The starting design was a 116-residue nanobody for which no reliable position could be predicted on its target, a DUF2835 domain-containing protein from Halomonadaceae.

Target sequence: MQTIDVVINLNYDECLAHYEGRIANVRTRSVDGRWVIFPAEAIRRVVNRDGVHGIYRLSFSEQGRFISINPLTGH

Starting nanobody: QLQLVESGGGLVQAGGSMRLSCAASGSISGYVMGWHRQAPGKQRELVAAIFGDDTIYDDSVKGRFTISRDNTKNTVYLQMNSLKVEDTAVYYCARLRYIILRADYWGQGTQVTVSS

Backbone model:
């Protein structure tokens, strides 16, 4: 299992576009500036009424399969 | 081992257009494919990436460059329009890991030179 910490800033309308639209993936930056792409379904696990904002830890298999997303605190 | 071979580079005047091709020795279906560039004295940087219908562009090329692919030919393309002298670099094709866009395989590169 591998992890990467990413910065996400999507307002609720942007999250809704992923949820209702054909947009299958979210494109963002890691904390250290690398590009990251992950399944939009992950957003559903962490979205609230203000959207998704902050630093999140993505977990994925060594084969690149998405496993989980969790908010980080203390940053 | 996957092999990636770039072609289509060369000399072009500013404002011109050029199309790069990257032929893969194996399937690119289901993988993230990307173009990076390295200007003289600079680090290699991501220019564009494609996964399915999703695309990523560096801000410096957005609106001017278009990444595309043909899975039946195992080929990735970079259409470069409105070229600037600053776009002068060696362009590398890469297969990138899904989730973290780190390259697992690199091409040998093709030179693009934009003259004023």
């Amino acid at each position: 299992m591998q992890t990467i910490d990413v910065v996400i800033n999507l307002n609720y309308d942007e999250c809704l576009a992923h949820y209702e639209g054909r947009i299958a993936n979210v494109r963002t930056r890691s904390v250290d500036g690398r590009w990251v792409i992950f399944p939009a379904e992950a957003i559903r696990r962490v979205v609230n009424r203000d959207g998704v904002h902050g630093i999140y830890r993505l977990s994925f298999s060594e084969q690149g399969r998405f496993i989980s997303i969790n908010p980080l605190t203390g940053h | 081992q996957l092999q990636l071979v770039e072609s289509g580079g060369g000399l072009v005047q500013a404002g011109g257009s050029m199309r790069l091709s990257c032929a893969a020795s194996g399937s690119i279906s289901g993988y993230v494919m990307g173009w990076h560039r390295q200007a003289p004295g600079k680090q290699r940087e991501l220019v564009a990436a494609i996964f399915g219908d999703d695309t990523i562009y560096d801000d410096s090329v957005k609106g001017r460059f278009t990444i595309s692919r043909d899975n039946t030919k195992n080929t990735v393309y970079l259409q470069m329009n409105s070229l600037k002298v600053e776009d002068t670099a060696v362009y590398y094709c890469a297969r990138l890991r899904y989730i973290i866009l780190r390259a697992d395989y690199w091409g040998q590169g093709t030179q693009v030179t934009v003259s004023s």

All structures and binding outcomes here were computed, and none was tested by experiment. Numbering runs sequentially along each chain, without an antibody scheme, and every change was made in the nanobody.

## Trial 1: Ile56Gly

Ile56Gly removed a CDR2 side chain whose contacts could not yet be assigned. Against the starting design, predicted binding was weaker. The nanobody still had no dependable placement, so contacts could not explain the loss. The start remained the running best.

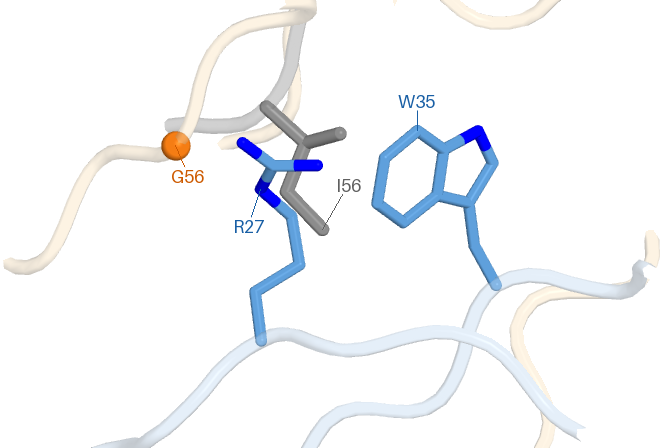
Ile56Gly near target Arg27 and Trp35, with the old side chain gray, the new one orange and the target residues blue. Each close-up shows one of several predicted models, with close polar atoms joined by dashes; some don't hold up in repeat predictions, and the text doesn't count them.

## Trial 2: Phe51Val

Phe51Val shrank another CDR2 residue with unknown partners. When it was introduced, predicted binding improved. The nanobody now took a defined position, with Val51 against target Ile37, which suggested that the phenyl ring had been too bulky there. The change was carried forward.

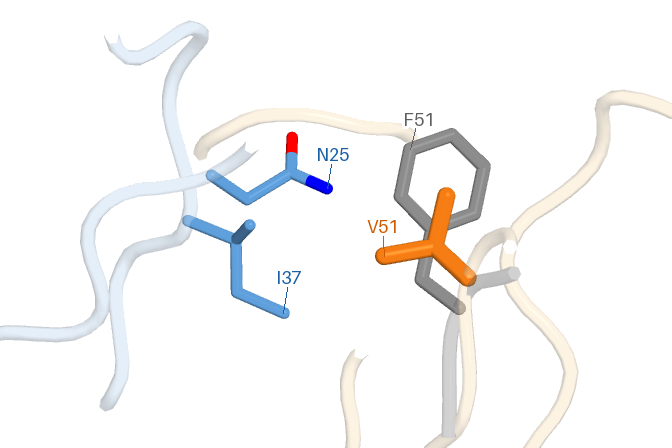
Phe51Val beside target Asn25 and Ile37.

## Trial 3: Ile56Phe and Arg102Glu

Ile56Phe replaced a residue resting on target Arg27, Trp35 and Ile37, while Arg102Glu reversed the charge of a CDR3 residue that grazed target Gln2. Their joint effect was to boost predicted binding, and both entered the running best.

Phe56 lay against target Asn25, Arg27 and Ile37, and Glu102 formed a salt bridge with target Arg34. Binder Val51 reached target Asn25, binder Ile100 met target Arg34, and the backbone of binder Tyr57 hydrogen-bonded to target Arg27. Binder Arg97 lost its hydrogen bond to the backbone of target Glu62. Broader packing and complementary charge may both have helped, but their shares could not be separated.

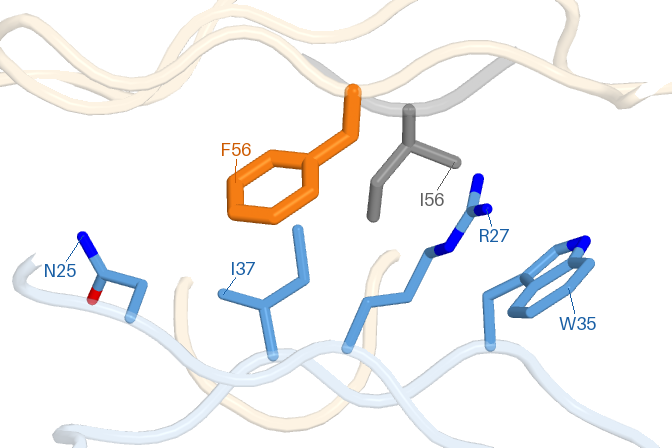
Ile56Phe among target Asn25, Arg27, Trp35 and Ile37.

## Trial 4: Leu101Tyr

Leu101Tyr altered a CDR3 residue that made a backbone-to-backbone hydrogen bond with target Trp35 and nestled against that residue and target Ile37. The model suggested that this left affinity far lower than before. No trustworthy binding position remained, perhaps because the ring prevented the two backbones from approaching closely.

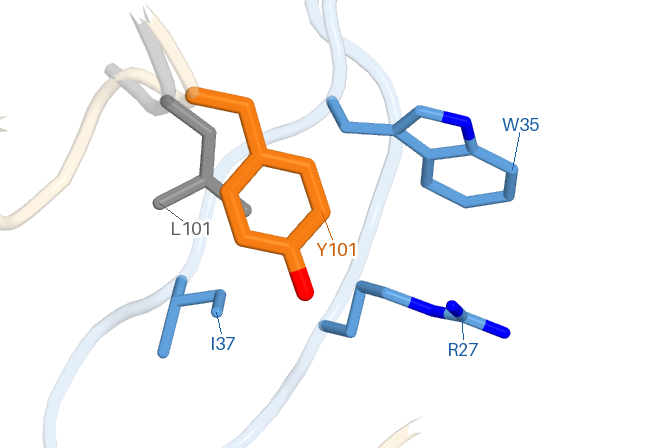
Leu101Tyr with target Arg27, Trp35 and Ile37.

## Trial 5: Ile99Met

Ile99Met lengthened a CDR3 side chain that touched target Phe38, Phe60 and Gly64, at a position whose backbone paired with that of target Ile37. Of the two designs, the better predicted binder was the running best. Met99 kept the backbone bond and touched target Ile37, Phe38, Leu58, Phe60 and Phe66, while binder Val51 lost target Asn25. Methionine's longer reach possibly did not make up for isoleucine's stiffer, strand-favoring shape.

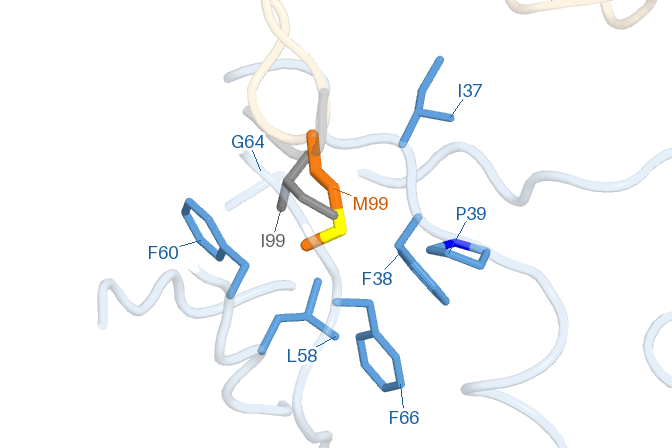
Ile99Met among target Ile37, Phe38, Leu58, Phe60, Gly64 and Phe66.

## Trial 6: Tyr98Val and Leu101Met

Tyr98Val removed a CDR3 ring that lay across target Asn25, Ile37, Phe38 and Pro39, from a residue hydrogen-bonded to Asn25. Leu101Met replaced the leucine on target Trp35 and Ile37. Compared with the running best, the pair was predicted to bind far more weakly, and its placement became uncertain. Losing the broad tyrosine was a plausible cause, though neither change was tested alone.

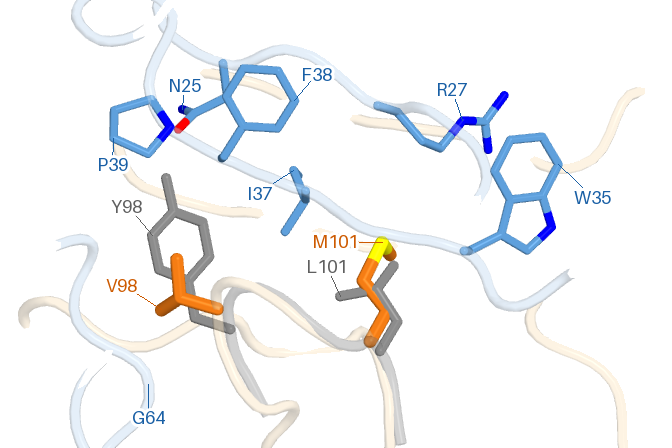
Tyr98Val and Leu101Met with target Asn25, Trp35, Ile37, Phe38 and Pro39.

## Trial 7: Phe56Trp

Phe56Trp enlarged the ring lying on target Asn25, Arg27 and Ile37. With it in place, modelled binding declined steeply. Of those partners Trp56 kept only Arg27, and binder Tyr57 lost its backbone hydrogen bond to that arginine. The indole seemed too large to sit as phenylalanine had.

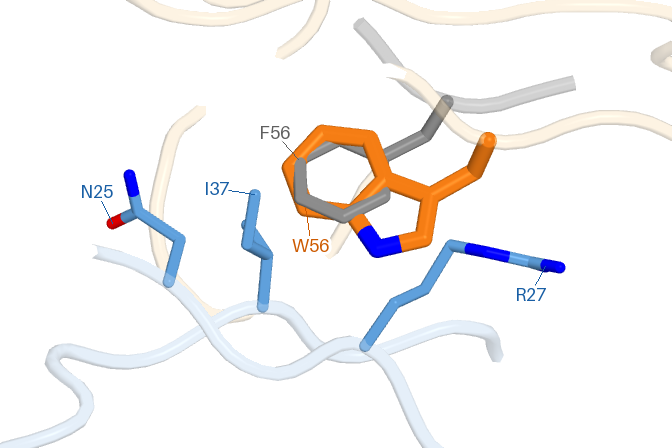
Phe56Trp beside target Asn25, Arg27 and Ile37.

## Trial 8: Phe56Val and Ile100Phe

Phe56Val took the ring off target Asn25, Arg27 and Ile37, and Ile100Phe enlarged a CDR3 residue touching target Ile4, Arg34 and Phe60. Together they greatly reduced predicted binding. The nanobody could no longer be placed reliably. A gap at position 56, crowding at position 100, or both could have been responsible.

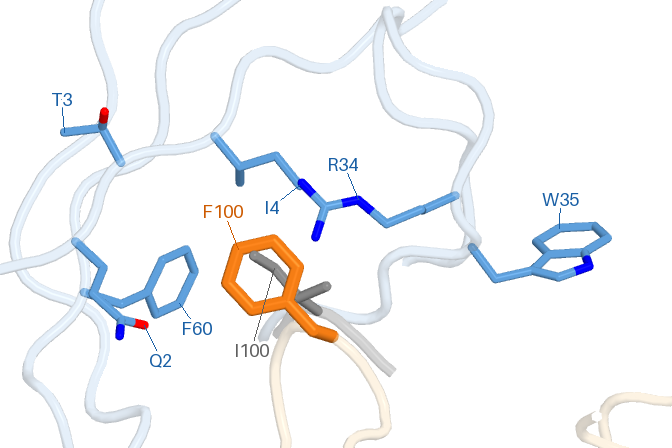
Ile100Phe near target Ile4, Arg34 and Phe60.

## Trial 9: Leu101Trp

Leu101Trp put the largest side chain where leucine had met target Trp35 and Ile37. The model put affinity far below that of the running best. As with tyrosine, no clear binding arrangement emerged, consistent with limited room beside the paired backbones.

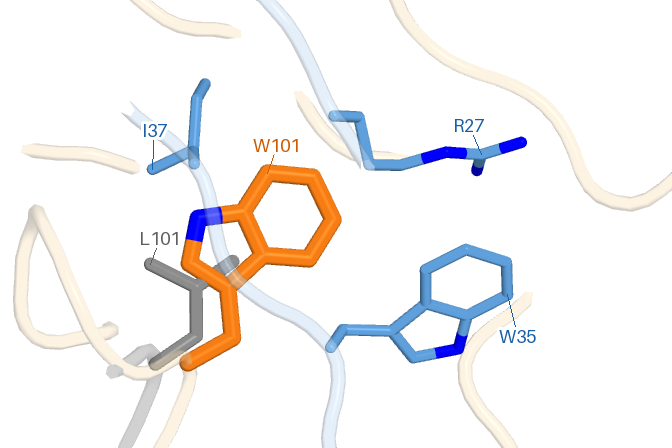
Leu101Trp with target Arg27, Trp35 and Ile37.

## Trial 10: Tyr98Glu

Tyr98Glu swapped the ring covering target Asn25, Ile37, Phe38 and Pro39 for an acidic side chain. Between this variant and the running best, the prediction favored the running best by a wide margin. Glu98 only brushed target Gly64, and binder Lys62 came near the similarly charged target Arg27. A carboxylate was probably a poor cover for this largely nonpolar patch.

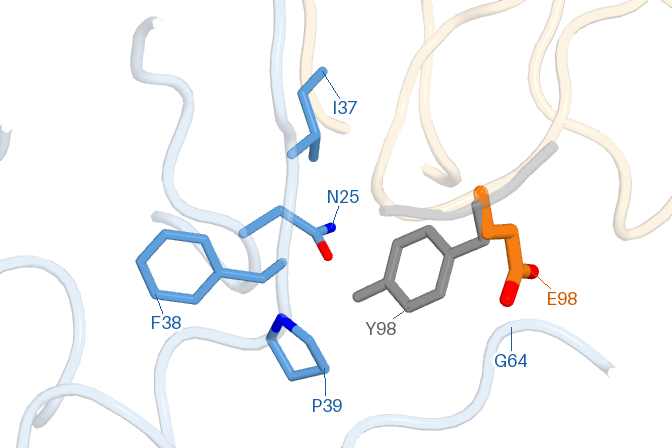
Tyr98Glu with target Asn25, Ile37, Phe38, Pro39 and Gly64.

## Trial 11: Asp58Ala and Tyr98Trp

Asp58Ala removed a CDR2 charge in marginal contact with target Arg27, and Tyr98Trp enlarged the ring on target Asn25, Ile37, Phe38 and Pro39. Against the running best, computed binding was far weaker, and the complex had no dependable geometry. Tryptophan may have fitted poorly, but the missing aspartate could also have mattered.

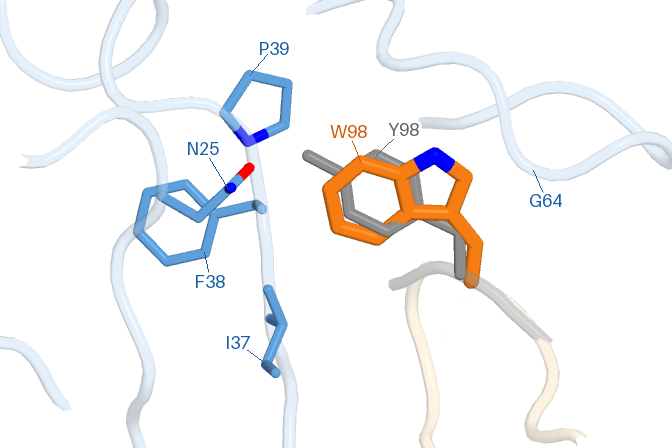
Tyr98Trp with target Asn25, Ile37, Phe38 and Pro39.

## Trial 12: Phe56Leu

Phe56Leu substituted a smaller aliphatic side chain for the ring on target Asn25, Arg27 and Ile37. When it was introduced, predicted binding declined. Leu56 held target Arg27 and Ile37, but neither it nor binder Val51 reached target Asn25. Leucine seemed to fill part of the ring's space, which would explain a smaller loss than with tryptophan.

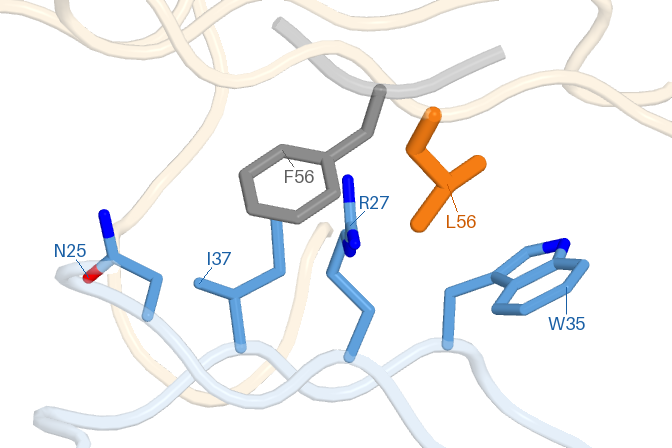
Phe56Leu among target Asn25, Arg27, Trp35 and Ile37.

## Trial 13: Phe56Leu and Ile99Phe

Phe56Leu, at the contact with target Asn25, Arg27 and Ile37, was combined with Ile99Phe, at the contact with target Phe38, Phe60 and Gly64. The combination cut predicted binding sharply and left the nanobody's position unresolved. Because Phe56Leu alone had cost less, the ring at position 99 probably added to the damage, perhaps by crowding.

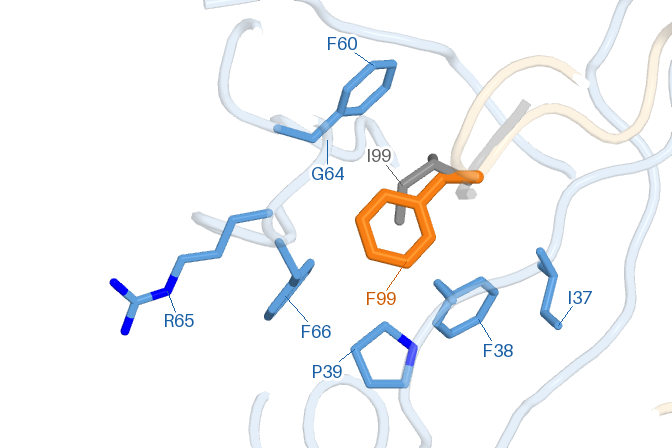
Ile99Phe among target Ile37, Phe38, Phe60, Gly64 and Phe66.

## Trial 14: Asp54Val

Asp54Val changed a CDR2 residue that touched target Ile23 and hydrogen-bonded to the backbone of target Ala24 and Asn25, as well as to the Asn25 side chain. The model suggested that affinity ended up far lower. No convincing placement survived. Valine's side chain cannot accept hydrogen bonds, so the loop had probably lost a polar anchor.

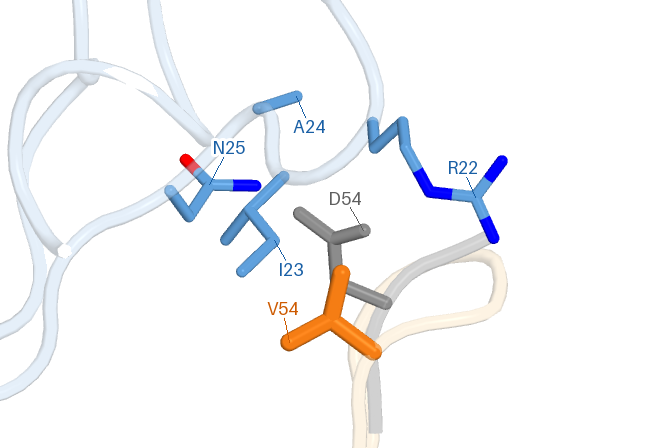
Asp54Val beside target Arg22, Ile23, Ala24 and Asn25.

## Trial 15: Val51Thr

Val51Thr exchanged a methyl for a hydroxyl in the side chain touching target Asn25 and Ile37. Of the two designs, the running best was by far the better predicted binder. Thr51 hydrogen-bonded to target Asn25 but no longer touched target Ile37. As the two side chains are similar in size, the nonpolar contact appeared to be worth more than the new bond.

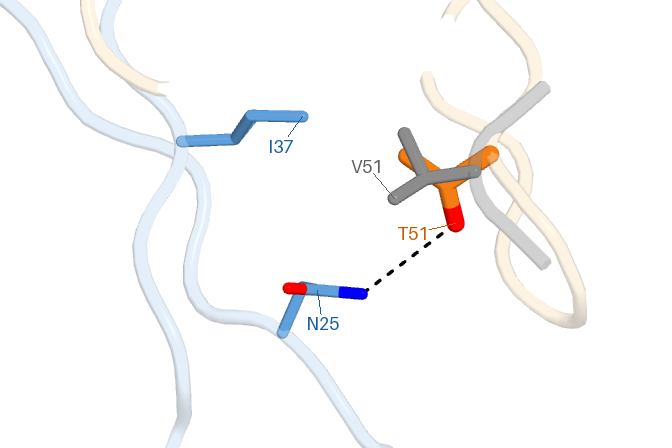
Val51Thr beside target Asn25 and Ile37.

## Trial 16: Leu101Phe

Leu101Phe set a purely nonpolar ring in place of the leucine on target Trp35 and Ile37. Relative to the running best, predicted binding was far weaker, with no settled position on the target. Tyrosine, tryptophan and phenylalanine had fared alike, pointing to ring size or shape more than polarity.

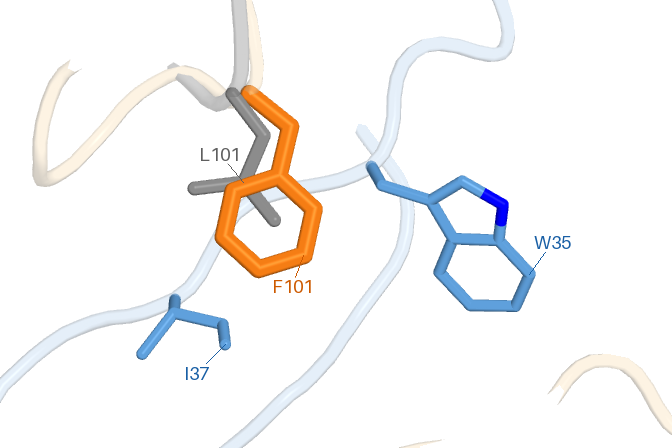
Leu101Phe with target Trp35 and Ile37.

## Trial 17: Tyr57Ala

Tyr57Ala trimmed a CDR2 residue that hydrogen-bonded to target Arg27 through its backbone. With this change, predicted binding improved, and the variant became the running best. Ala57 kept the same bond, so the ring appeared dispensable, although the contacts at this position did not explain the gain.

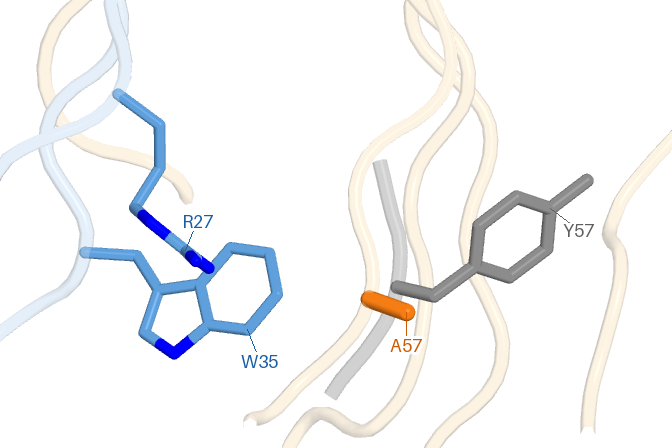
Tyr57Ala near target Arg27 and Trp35.

## Trial 18: Val51His

Val51His brought a polar ring to the position facing target Asn25 and Ile37. Its effect was to reduce predicted binding. His51 hydrogen-bonded to target Asn25 and still touched target Ile37, but binder Asp54 lost contact with target Ile23. The extra bulk may have shifted the loop, in keeping with the earlier preference for valine over phenylalanine.

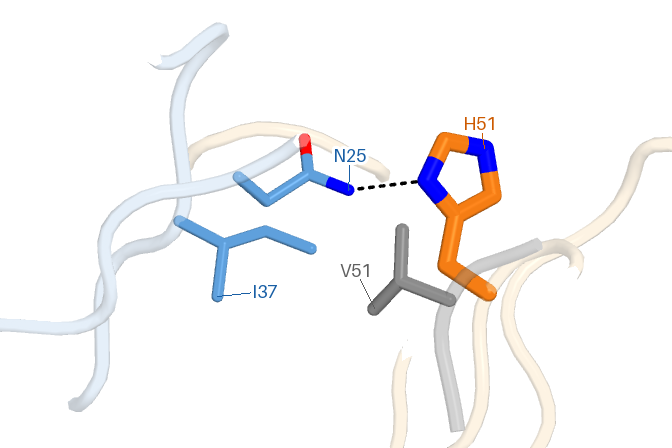
Val51His beside target Asn25 and Ile37.

## Trial 19: Asp54Ser and Ile99Val

Asp54Ser shortened the residue engaging target Ile23, Ala24 and Asn25, and Ile99Val shortened the one touching target Phe38, Phe60 and Gly64. The model indicated that the pair left affinity far lower than before.

Ser54 only skimmed target Ala24 and Asn25. Val99 kept the backbone bond to target Ile37 but lost target Phe38. Binder Val51 and Tyr98 both lost their packing against target Asn25, and Tyr98 also parted from target Pro39. Both loops seemed to loosen, though neither change could be singled out.

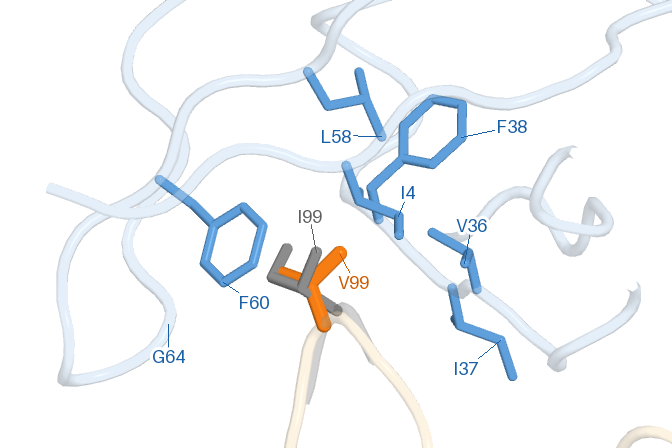
Ile99Val among target Ile37, Phe38, Phe60 and Gly64.

## The final design

The best design of the series was the trial 17 variant, carrying Phe51Val, Ile56Phe, Tyr57Ala and Arg102Glu. It was predicted to bind far better than the start, through a confidently modelled interface.

Final nanobody: QLQLVESGGGLVQAGGSMRLSCAASGSISGYVMGWHRQAPGKQRELVAAIVGDDTFADDSVKGRFTISRDNTKNTVYLQMNSLKVEDTAVYYCARLRYIILEADYWGQGTQVTVSS

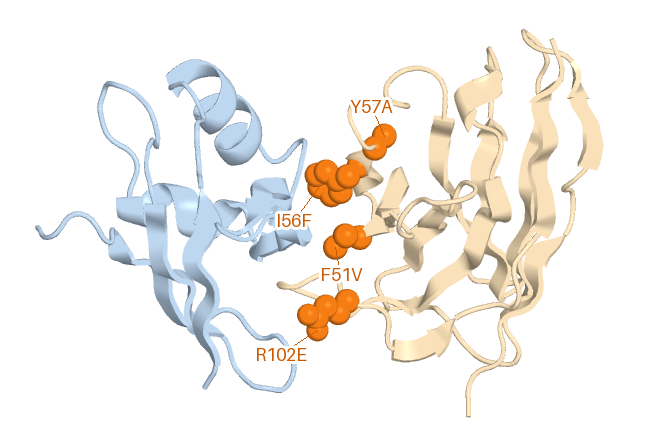
The whole final complex, with the target pale blue, the binder pale orange and the side chains that differ from the start shown as orange spheres.

## What this target wants

The predictions favored a CDR3 running alongside a target strand, with the backbones of binder Ile99 and Leu101 bonded to those of target Ile37 and Trp35. Both positions did best with medium-sized, branched hydrophobic side chains. Binder Tyr98 supplied a ring over target Ile37, Phe38 and Pro39 and a hydrogen bond to target Asn25. Binder Ile100 added nonpolar contact with target Ile4 and Phe60, and binder Glu102 paired with target Arg34, though neither position was varied alone.

In CDR2, the predictions favored a small nonpolar valine at 51 and a phenylalanine at 56, both against target Asn25 and Ile37, and an aspartate at 54 to hydrogen-bond with target Ala24 and Asn25. Alanine sufficed at 57, where the backbone made the contact. In the final model, binder Asp58 also formed a salt bridge with target Arg29, and binder Leu46 and Ala49 rested against target Trp35.

The changes to avoid, by these predictions, were aromatic rings at binder position 101, bulky or polar residues at 51, valine at 54, glutamate at 98, methionine at 99, and glycine, leucine or tryptophan at 56. An added hydrogen bond or a longer reach did not by itself improve predicted binding, and matching the size and polarity of each site appeared to matter more.